# A minibinder for an NAD(P)-binding domain

An arginine at the start of a helix, just ahead of two acidic residues, marks one side of this site, which also takes in a run of largely hydrophobic strands. The target is a eukaryotic NAD(P)-binding domain-containing protein, and the binder has 75 residues. All structures and changes in binding described here are computed, not measured.

Target sequence: MAIVVNGDACKAEDVEKAFTAIDGVDAVVSTIGGTTADPIADSQGNINLIDAAVRHGVKKFVLVTSIGTGNSKDAPPPHVYDVLKPVLLEKEKAEERLKAAGDKMTFVIVRPGGLKSEPATGTGVLTEDITVCGSITREDVADLVLKALRSDLANNKVLSAVDSASLDAQFEVFAL

Starting binder: MSDEPEVDLGFDGIAVFFPRDPRVLEVVPFTTPGGQVDPRSALALAELAGELRSPELAEELRRAIEEALAERERR

Predicted starting complex, target first:
């Protein structure tokens, strides 16, 4: 049975309604994000979701943020970082909240590179290397996120997602 | 700032909840201020999540997400 629950992540009552719509949630994948003009959804929306997940006994939470967040701030070109900084700073707040919950709930953080609206390539990879920046299709990110959800190897990791075929640089791939 | 039209760090405003009952999947297309759900991303995530549980659930979820996204576009 497929259930669709609409709401505003920035409204705690809407988040609570989503969790109470069914009998217990074991895992959550979040791709919630704001815009550079209104970035607060990246922090408030995700923090509301993370806090509710802990309260409701969720076992594993996968959060999608972005390359350039937190300790990867130097990975994107400086001019790209400067444009996206308002969103990246809010994503960092969400990452820190999720990591702080790590003793109560397993986390995975996935940081995609520049997103492309193109068909899946099949060459998306994960890496722990915080210096890597690149691009990746949205469909390849979705595939990697679900693989990370399924794998205990990804537990409590922060992983960047890039299309390896679009890069000349060598870096260590995180194998699932 | 850049002439690179393919660079986009925005991502979709959807969450997928995986209940203990494997016959059930919940998708929350959360509305956020200025947020936008990308149809390809949302459909791919929902279809793969449904396949993780069952082919029947994947089909149900695909239809539900397509209708939700179509409704959003009409606005």
């Amino acid at each position: 049975m497929a259930i669709v629950v609409n709401g505003d992540a920035c409204k705690a009552e809407d988040v609570e309604k989503a969790f109470t719509a069914i009998d217990g949630v074991d895992a959550v994948v979040s791709t919630i994000g704001g815009t550079t003009a209104d970035p607060i959804a990246d922090s408030q929306g995700n923090i509301n979701l993370i806090d509710a997940a802990v309260r409701h006994g969720v076992k594993k939470f996968v959060l999608v943020t972005s390359i350039g967040t937190g300790n990867s701030k130097d990975a994107p070109p400086p001019h790209v970082y400067d444009v996206l900084k308002p969103v990246l700073l809010e994503k960092e707040k969400a990452e820190e909240r999720l990591k702080a919950a790590g003793d109560k709930m397993t986390f995975v953080i996935v940081r995609p590179g520049g997103l492309k609206s193109e068909p899946a390539t099949g060459t998306g990879v994960l890496t722990e290397d915080i210096t890597v920046c690149g691009s990746i299709t949205r469909e390849d990110v979705a595939d990697l996120v679900l693989k990370a959800l399924r794998s205990d190897l990804a537990n409590n990791k922060v992983l960047s997602a890039v299309d390896s075929a679009s890069l000349d640089a060598q870096f260590e791939v995180f194998a699932l | 700032m850049s002439d690179e039209p393919e660079v986009d760090l925005g991502f979709d405003g959807i969450a997928v909840f995986f209940p203990r009952d494997p016959r059930v999947l919940e998708v929350v297309p959360f509305t956020t201020p200025g947020g936008q759900v990308d149809p390809r991303s949302a459909l791919a995530l929902a279809e793969l999540a449904g396949e993780l549980r069952s082919p029947e659930l994947a089909e149900e979820l695909r239809r539900a997400i397509e209708e939700a996204l179509a409704e959003r576009e009409r606005r």

That arginine is target Arg138, which forms salt bridges with binder Asp8 and Asp38. The binder's first strand pairs with target Asp26 to Thr31, and its second with target Met1 to Gly7. Its first helix lies against target Glu139 to Arg150. Below, residues belong to the binder unless marked as the target's.

## Trial 1: positions 17, 30 and 57

Introducing Phe17 to Val, Phe30 to Tyr and Leu57 to Thr is predicted to impair binding. The variant cannot be placed reliably. Originally, Phe17 lies against target Phe19 and Val28, Phe30 against target Val15 and Ile32, and Leu57 against target Met1. Shrinking or adding polarity to these hydrophobic contacts may be costly. The starting design stays.

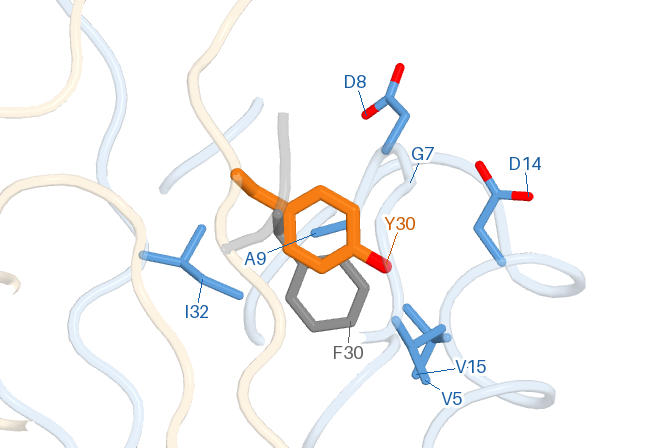
Phe30 to Tyr near target Gly7, Val15 and Ile32, with the old side chain gray, the new one orange and target residues blue. Each close-up shows one of several predicted models, with close polar atoms joined by dashes; the text counts only contacts that most of the models share.

## Trial 2: positions 24 and 27

The binder bearing Val24 to Glu and Val27 to Lys is expected to engage the target less tightly than the starting design. No dependable structure emerges. Val27 pairs through its backbone with target Ile3 and Val5, and since valine suits strands, replacing two may loosen that pairing. Neither mutation is kept.

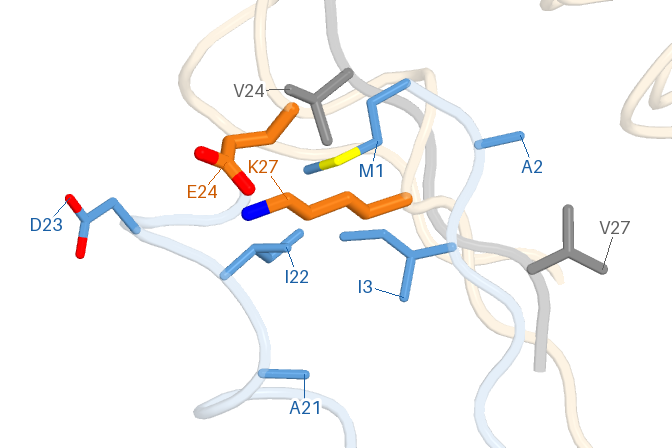
Val27 to Lys and Val24 to Glu, overlaid on the earlier pose, near target Met1, Ile3 and Ile22.

## Trial 3: positions 10, 17 and 29

With Gly10 to Arg, Phe17 to Ile and Pro29 to Met, the binder is expected to bind more tightly. Met29 keeps proline's contact with target Val4 and adds backbone hydrogen bonds to target Val5 and Gly7. Proline has no amide hydrogen to donate, so replacing it plausibly extends the pairing, though the mutations are not tested separately. Ile17 retains target Ala18, Phe19 and Val25 while losing target Val28 and Leu49, and Arg10 only grazes target Arg138. This becomes the best design so far.

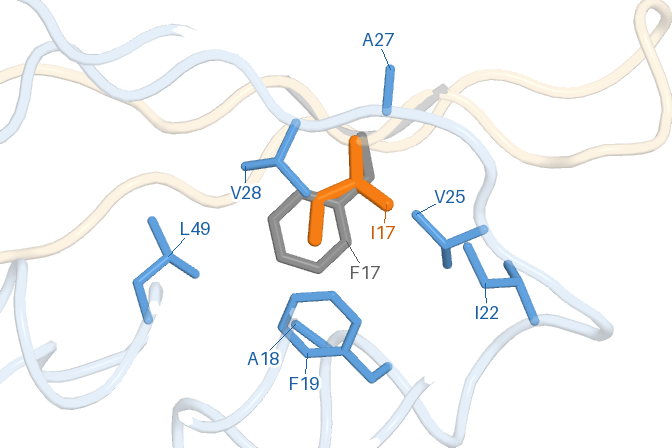
Phe17 to Ile near target Ala18, Phe19, Val25 and Val28.

## Trial 4: positions 16 and 17

Val16 to Phe with Ile17 to Trp strongly disfavors predicted binding. The modelled complex is too uncertain to interpret. Val16 pairs with target Val29 and Ile17 rests on target Phe19, so two large rings may crowd this strand. Both are discarded.

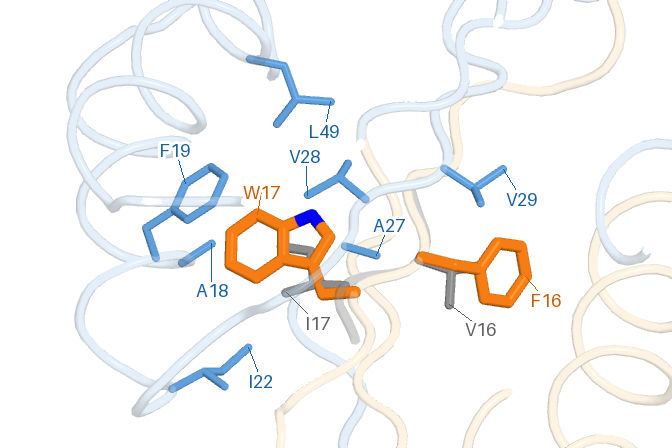
Ile17 to Trp and Val16 to Phe near target Phe19, Val28 and Val29.

## Trial 5: positions 44 and 48

The variant with Ala44 to Val and Leu48 to Lys is predicted to engage the target more strongly than the best design so far. Lys48 gives up leucine's contact with target Leu146 but forms salt bridges with target Glu139 and Asp143. Val44, like alanine, touches target Glu139. Matching the acidic patch is a likely benefit, although Val44 may contribute and Asp38 loses its bridge to target Arg138. Both mutations carry forward.

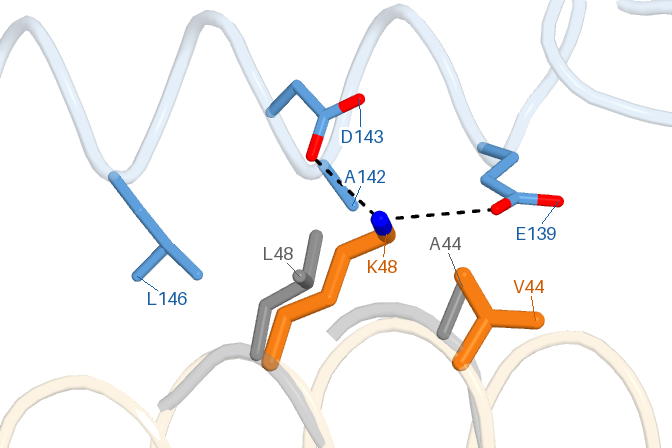
Leu48 to Lys and Ala44 to Val beside target Glu139, Asp143 and Leu146.

## Trial 6: positions 27, 49 and 52

Introducing Val27 to Arg, Ala49 to Phe and Leu52 to Asp severely impairs predicted binding. Asp52 trades packing on target Leu146 and Arg150 for a salt bridge to that arginine, and Phe49 reaches target Val29. Arg27 hydrogen-bonds to the backbone of target Ala18 and Thr20, but the pairing at position 27 disappears, as does that of Arg23 and Leu25 with target Met1. The frayed strand may outweigh the gains, and nothing is kept.

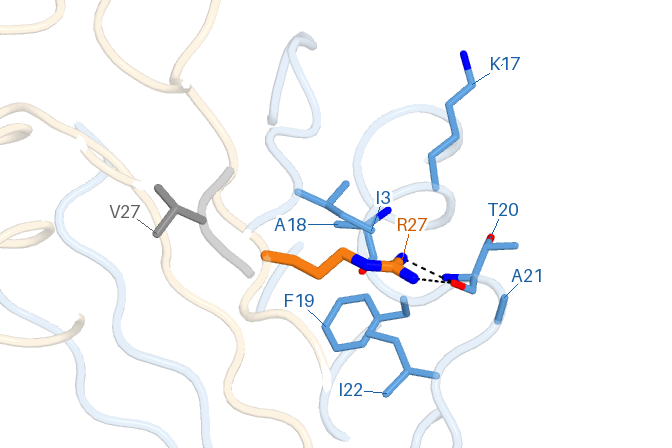
Val27 to Arg near target Ile3, Ala18, Thr20 and Ile22.

## Trial 7: positions 60 and 61

The binder bearing Glu60 to Ala and Leu61 to Arg is modelled to bind far less tightly. Ala60 cannot make glutamate's hydrogen bond to the backbone of target Ala2. Arg61 still touches that residue, but Leu57 loses target Met1 and Ala2, suggesting that the second helix's hold has loosened. The pair is dropped.

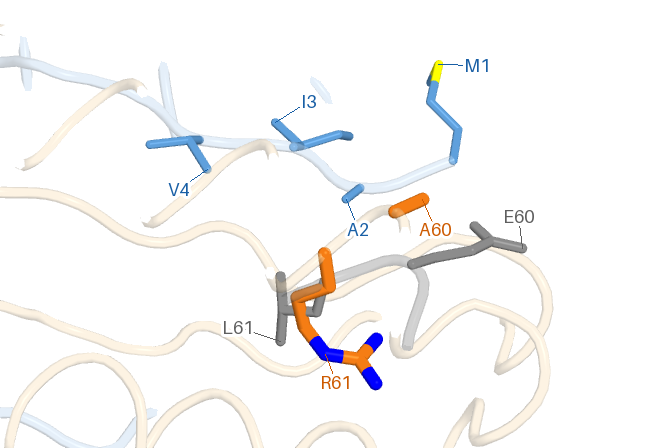
Leu61 to Arg and Glu60 to Ala beside target Met1 and Ala2.

## Trial 8: positions 9, 19 and 30

With Leu9 to Ile, Pro19 to Gly and Phe30 to Pro, the binder is expected to bind more tightly. All three touch less: Ile9 keeps target Leu84 but loses target Ser66 and Leu88, Gly19 only brushes target Ile22, and Pro30 retains just target Ile32. Meanwhile Ala15 gains target Ser30 and Ile32, and Val24 gains target Ile22. The strands may settle better, but the contacts offer no clear explanation. This is now the best design so far.

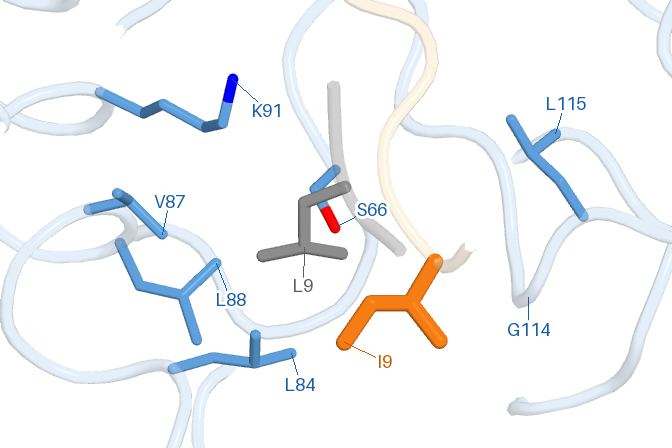
Leu9 to Ile near target Ser66, Leu84 and Leu88.

## Trial 9: positions 9, 16 and 19

Combining Ile9 to Tyr, Val16 to Trp and Gly19 to His strongly disfavors predicted binding. Tyr9 adds target Val80, Gly113 and Gly114, Trp16 stays paired with target Val29, and His19 hydrogen-bonds to the backbone of target Ile22 and Asp23. However, Ala15 loses target Ser30 and Gly34 loses target Thr35, so the added bulk may displace neighbors. None is retained.

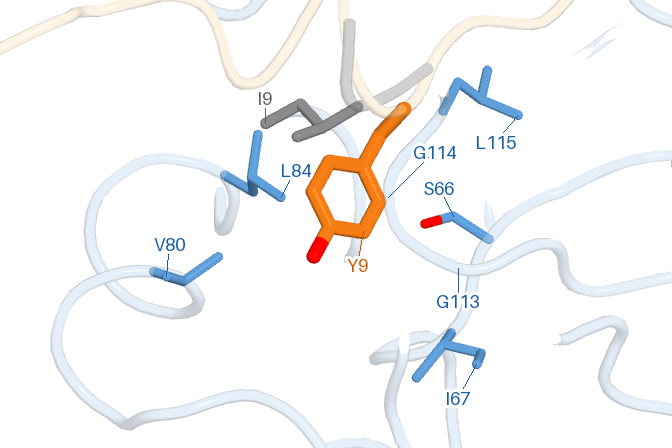
Ile9 to Tyr near target Val80, Leu84, Gly113 and Gly114.

## Trial 10: positions 16, 17 and 34

The variant with Val16 to Arg, Ile17 to Val and Gly34 to Asp is predicted to engage the target much less strongly. Its placement is uncertain. Arg16 would put a charge beside target Val29, Val17 offers less to target Phe19, and Asp34 could restrict a loop that bonds to target Thr35. Any could be responsible, and all are dropped.

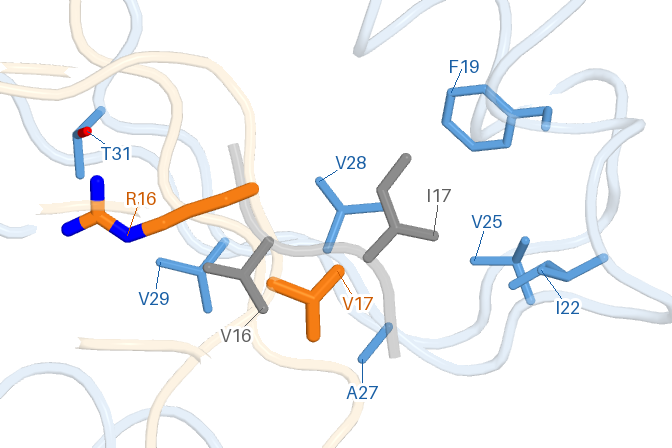
Ile17 to Val and Val16 to Arg, overlaid on the earlier pose, near target Phe19, Val25 and Val29.

## Trial 11: positions 8, 12 and 30

Introducing Asp8 to Ile, Asp12 to Tyr and Pro30 to Ser is predicted to impair binding. Ile8 loses both the salt bridge to target Arg138 and the backbone pairing with target Leu115. Tyr12 gives up a bridge to target Lys91, and Ser30 only skims target Ile32, where proline packed. Each loss could matter, and the best design so far stands.

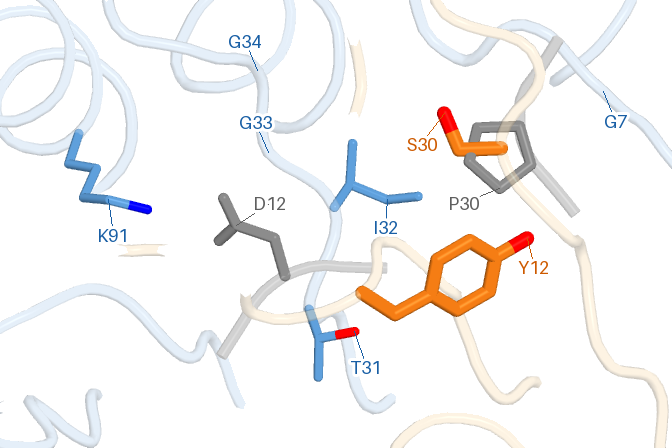
Asp12 to Tyr and Pro30 to Ser near target Thr31, Ile32 and Lys91.

## Trial 12: positions 10, 11 and 29

The binder bearing Arg10 to Thr, Phe11 to Met and Met29 to Gln is expected to hold the target far less tightly. Thr10 bonds to target Arg138 instead of target Gly34, Met11 swaps target Val64 for Ala142, and Gln29 preserves the strand pairing. These modest shifts hardly explain the drop, though a flexible methionine may fill the hydrophobic pocket less well than a ring. All three are set aside.

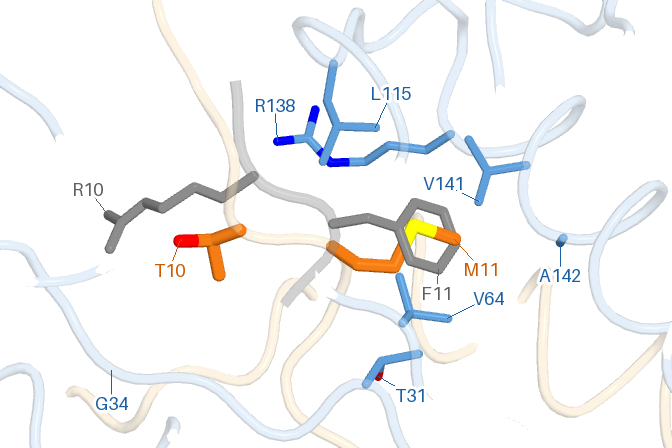
Phe11 to Met and Arg10 to Thr near target Thr31, Val64, Arg138 and Val141.

## Trial 13: positions 6, 20 and 33

With Glu6 to Lys, Arg20 to Lys and Pro33 to Ala, the binder is expected to bind less tightly. Lys20 keeps the backbone pairing with target Gly24 and adds contact with target Asp26, while positions 6 and 33 lose only glancing contacts. Thr31 and Thr32 let go of target Asp8 and Cys10, perhaps because their loop is floppier without proline. The variant is not kept.

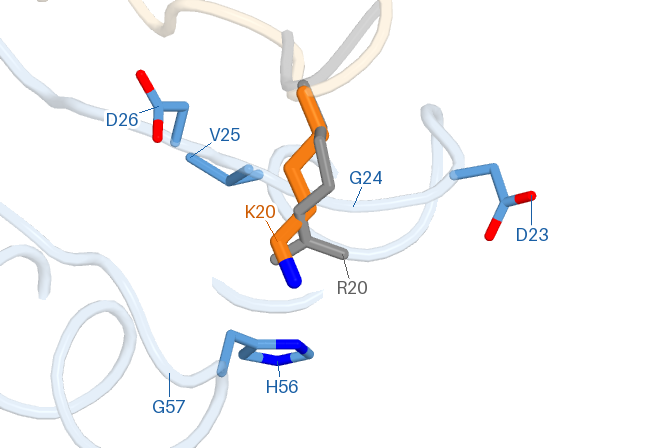
Arg20 to Lys beside target Gly24 and Asp26.

## Trial 14: positions 13, 15 and 49

Gly13 to Val, Ala15 to Lys and Ala49 to Ser together strongly disfavor predicted binding. No trustworthy pose results. Gly13 hydrogen-bonds to target Thr31 and Ala15 sits against target Ser30 and Ile32, where larger side chains may not fit. Ala49 has only a faint contact with target Leu146. The earlier residues stay.

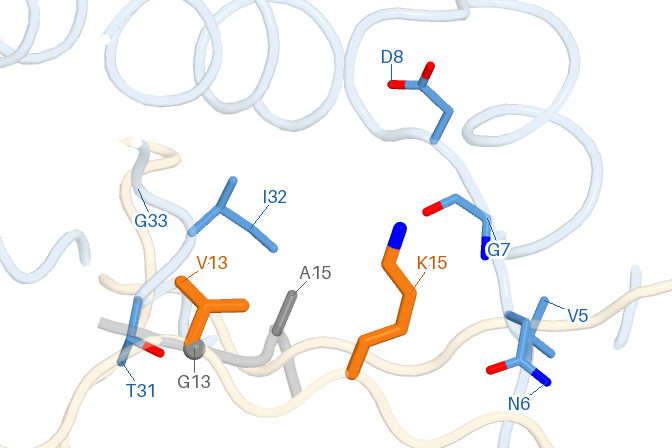
Ala15 to Lys and Gly13 to Val, overlaid on the earlier pose, near target Gly7, Thr31 and Ile32.

## Trial 15: positions 12 and 29

The variant with Asp12 to Ala and Met29 to Leu is predicted to engage the target more strongly. Ala12 packs against target Thr31, shedding both the bridge to target Lys91 and an unfavorable closeness to target Asp42. Leu29 keeps the strand pairing and touches target Val4 instead of Asn6. Tyrosine also removed the charge at position 12 in trial 11, so small size may matter, but neither trial isolates it. Both mutations carry forward.

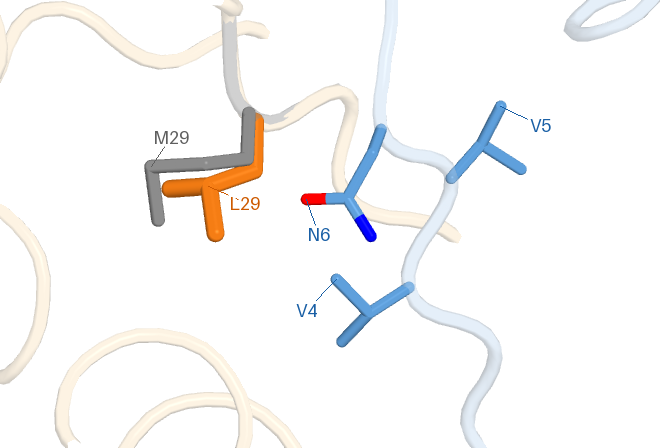
Met29 to Leu beside target Val4, Val5 and Asn6.

## Trial 16: positions 11 and 36

Introducing Phe11 to Trp and Gln36 to Gly is predicted to impair binding. Trp11 reaches further than phenylalanine, adding target Val64, Leu115 and Val145, but Asp8 loses its backbone pairing with target Leu115. Gly36 abandons glutamine's contacts with target Gly33 to Thr35. Either crowding or the released loop could be the cause, and neither mutation is kept.

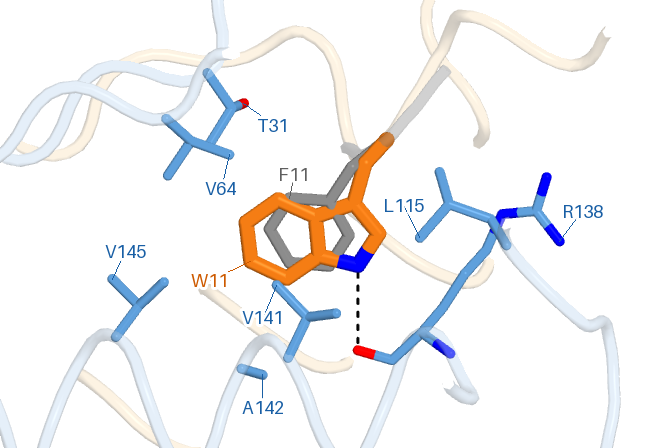
Phe11 to Trp among target Val64, Leu115, Arg138 and Val145.

## What the target wants

The best design overall comes from trial 15 and combines the mutations of trials 3, 5, 8 and 15, with leucine at position 29. It is predicted to bind far better than the start, through a confidently modelled interface.

Final binder: MSDEPEVDIRFAGIAVIFGRDPRVLEVVLPTTPGGQVDPRSALVLAEKAGELRSPELAEELRRAIEEALAERERR

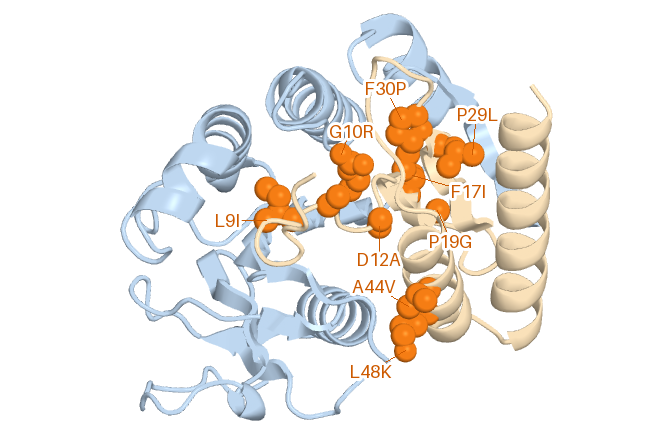
The whole final complex, with the target pale blue, the binder pale orange and side chains that differ from the start as orange spheres.

Because mutations were tested in groups, preferences at single positions are inferences. The predictions favor two well-paired binder strands: valines at 16 and 27, isoleucine at 17 against target Phe19, and leucine at 29, whose backbone can bond to target Val5 and Gly7. They also favor small residues at 12, 13, 15 and 19, and proline at 30.

Around the target's helix, the preferred design has Asp8 bridging target Arg138, Phe11 against target Val141, Lys48 between target Glu139 and Asp143, and Leu45 and Leu52 on target Leu146. Leu57, Glu60 and Leu61 hold the target's N-terminus.

The predictions argue against large or charged residues at 16, positive charges at 27, and extra bulk or salt bridges gained at the expense of backbone pairing.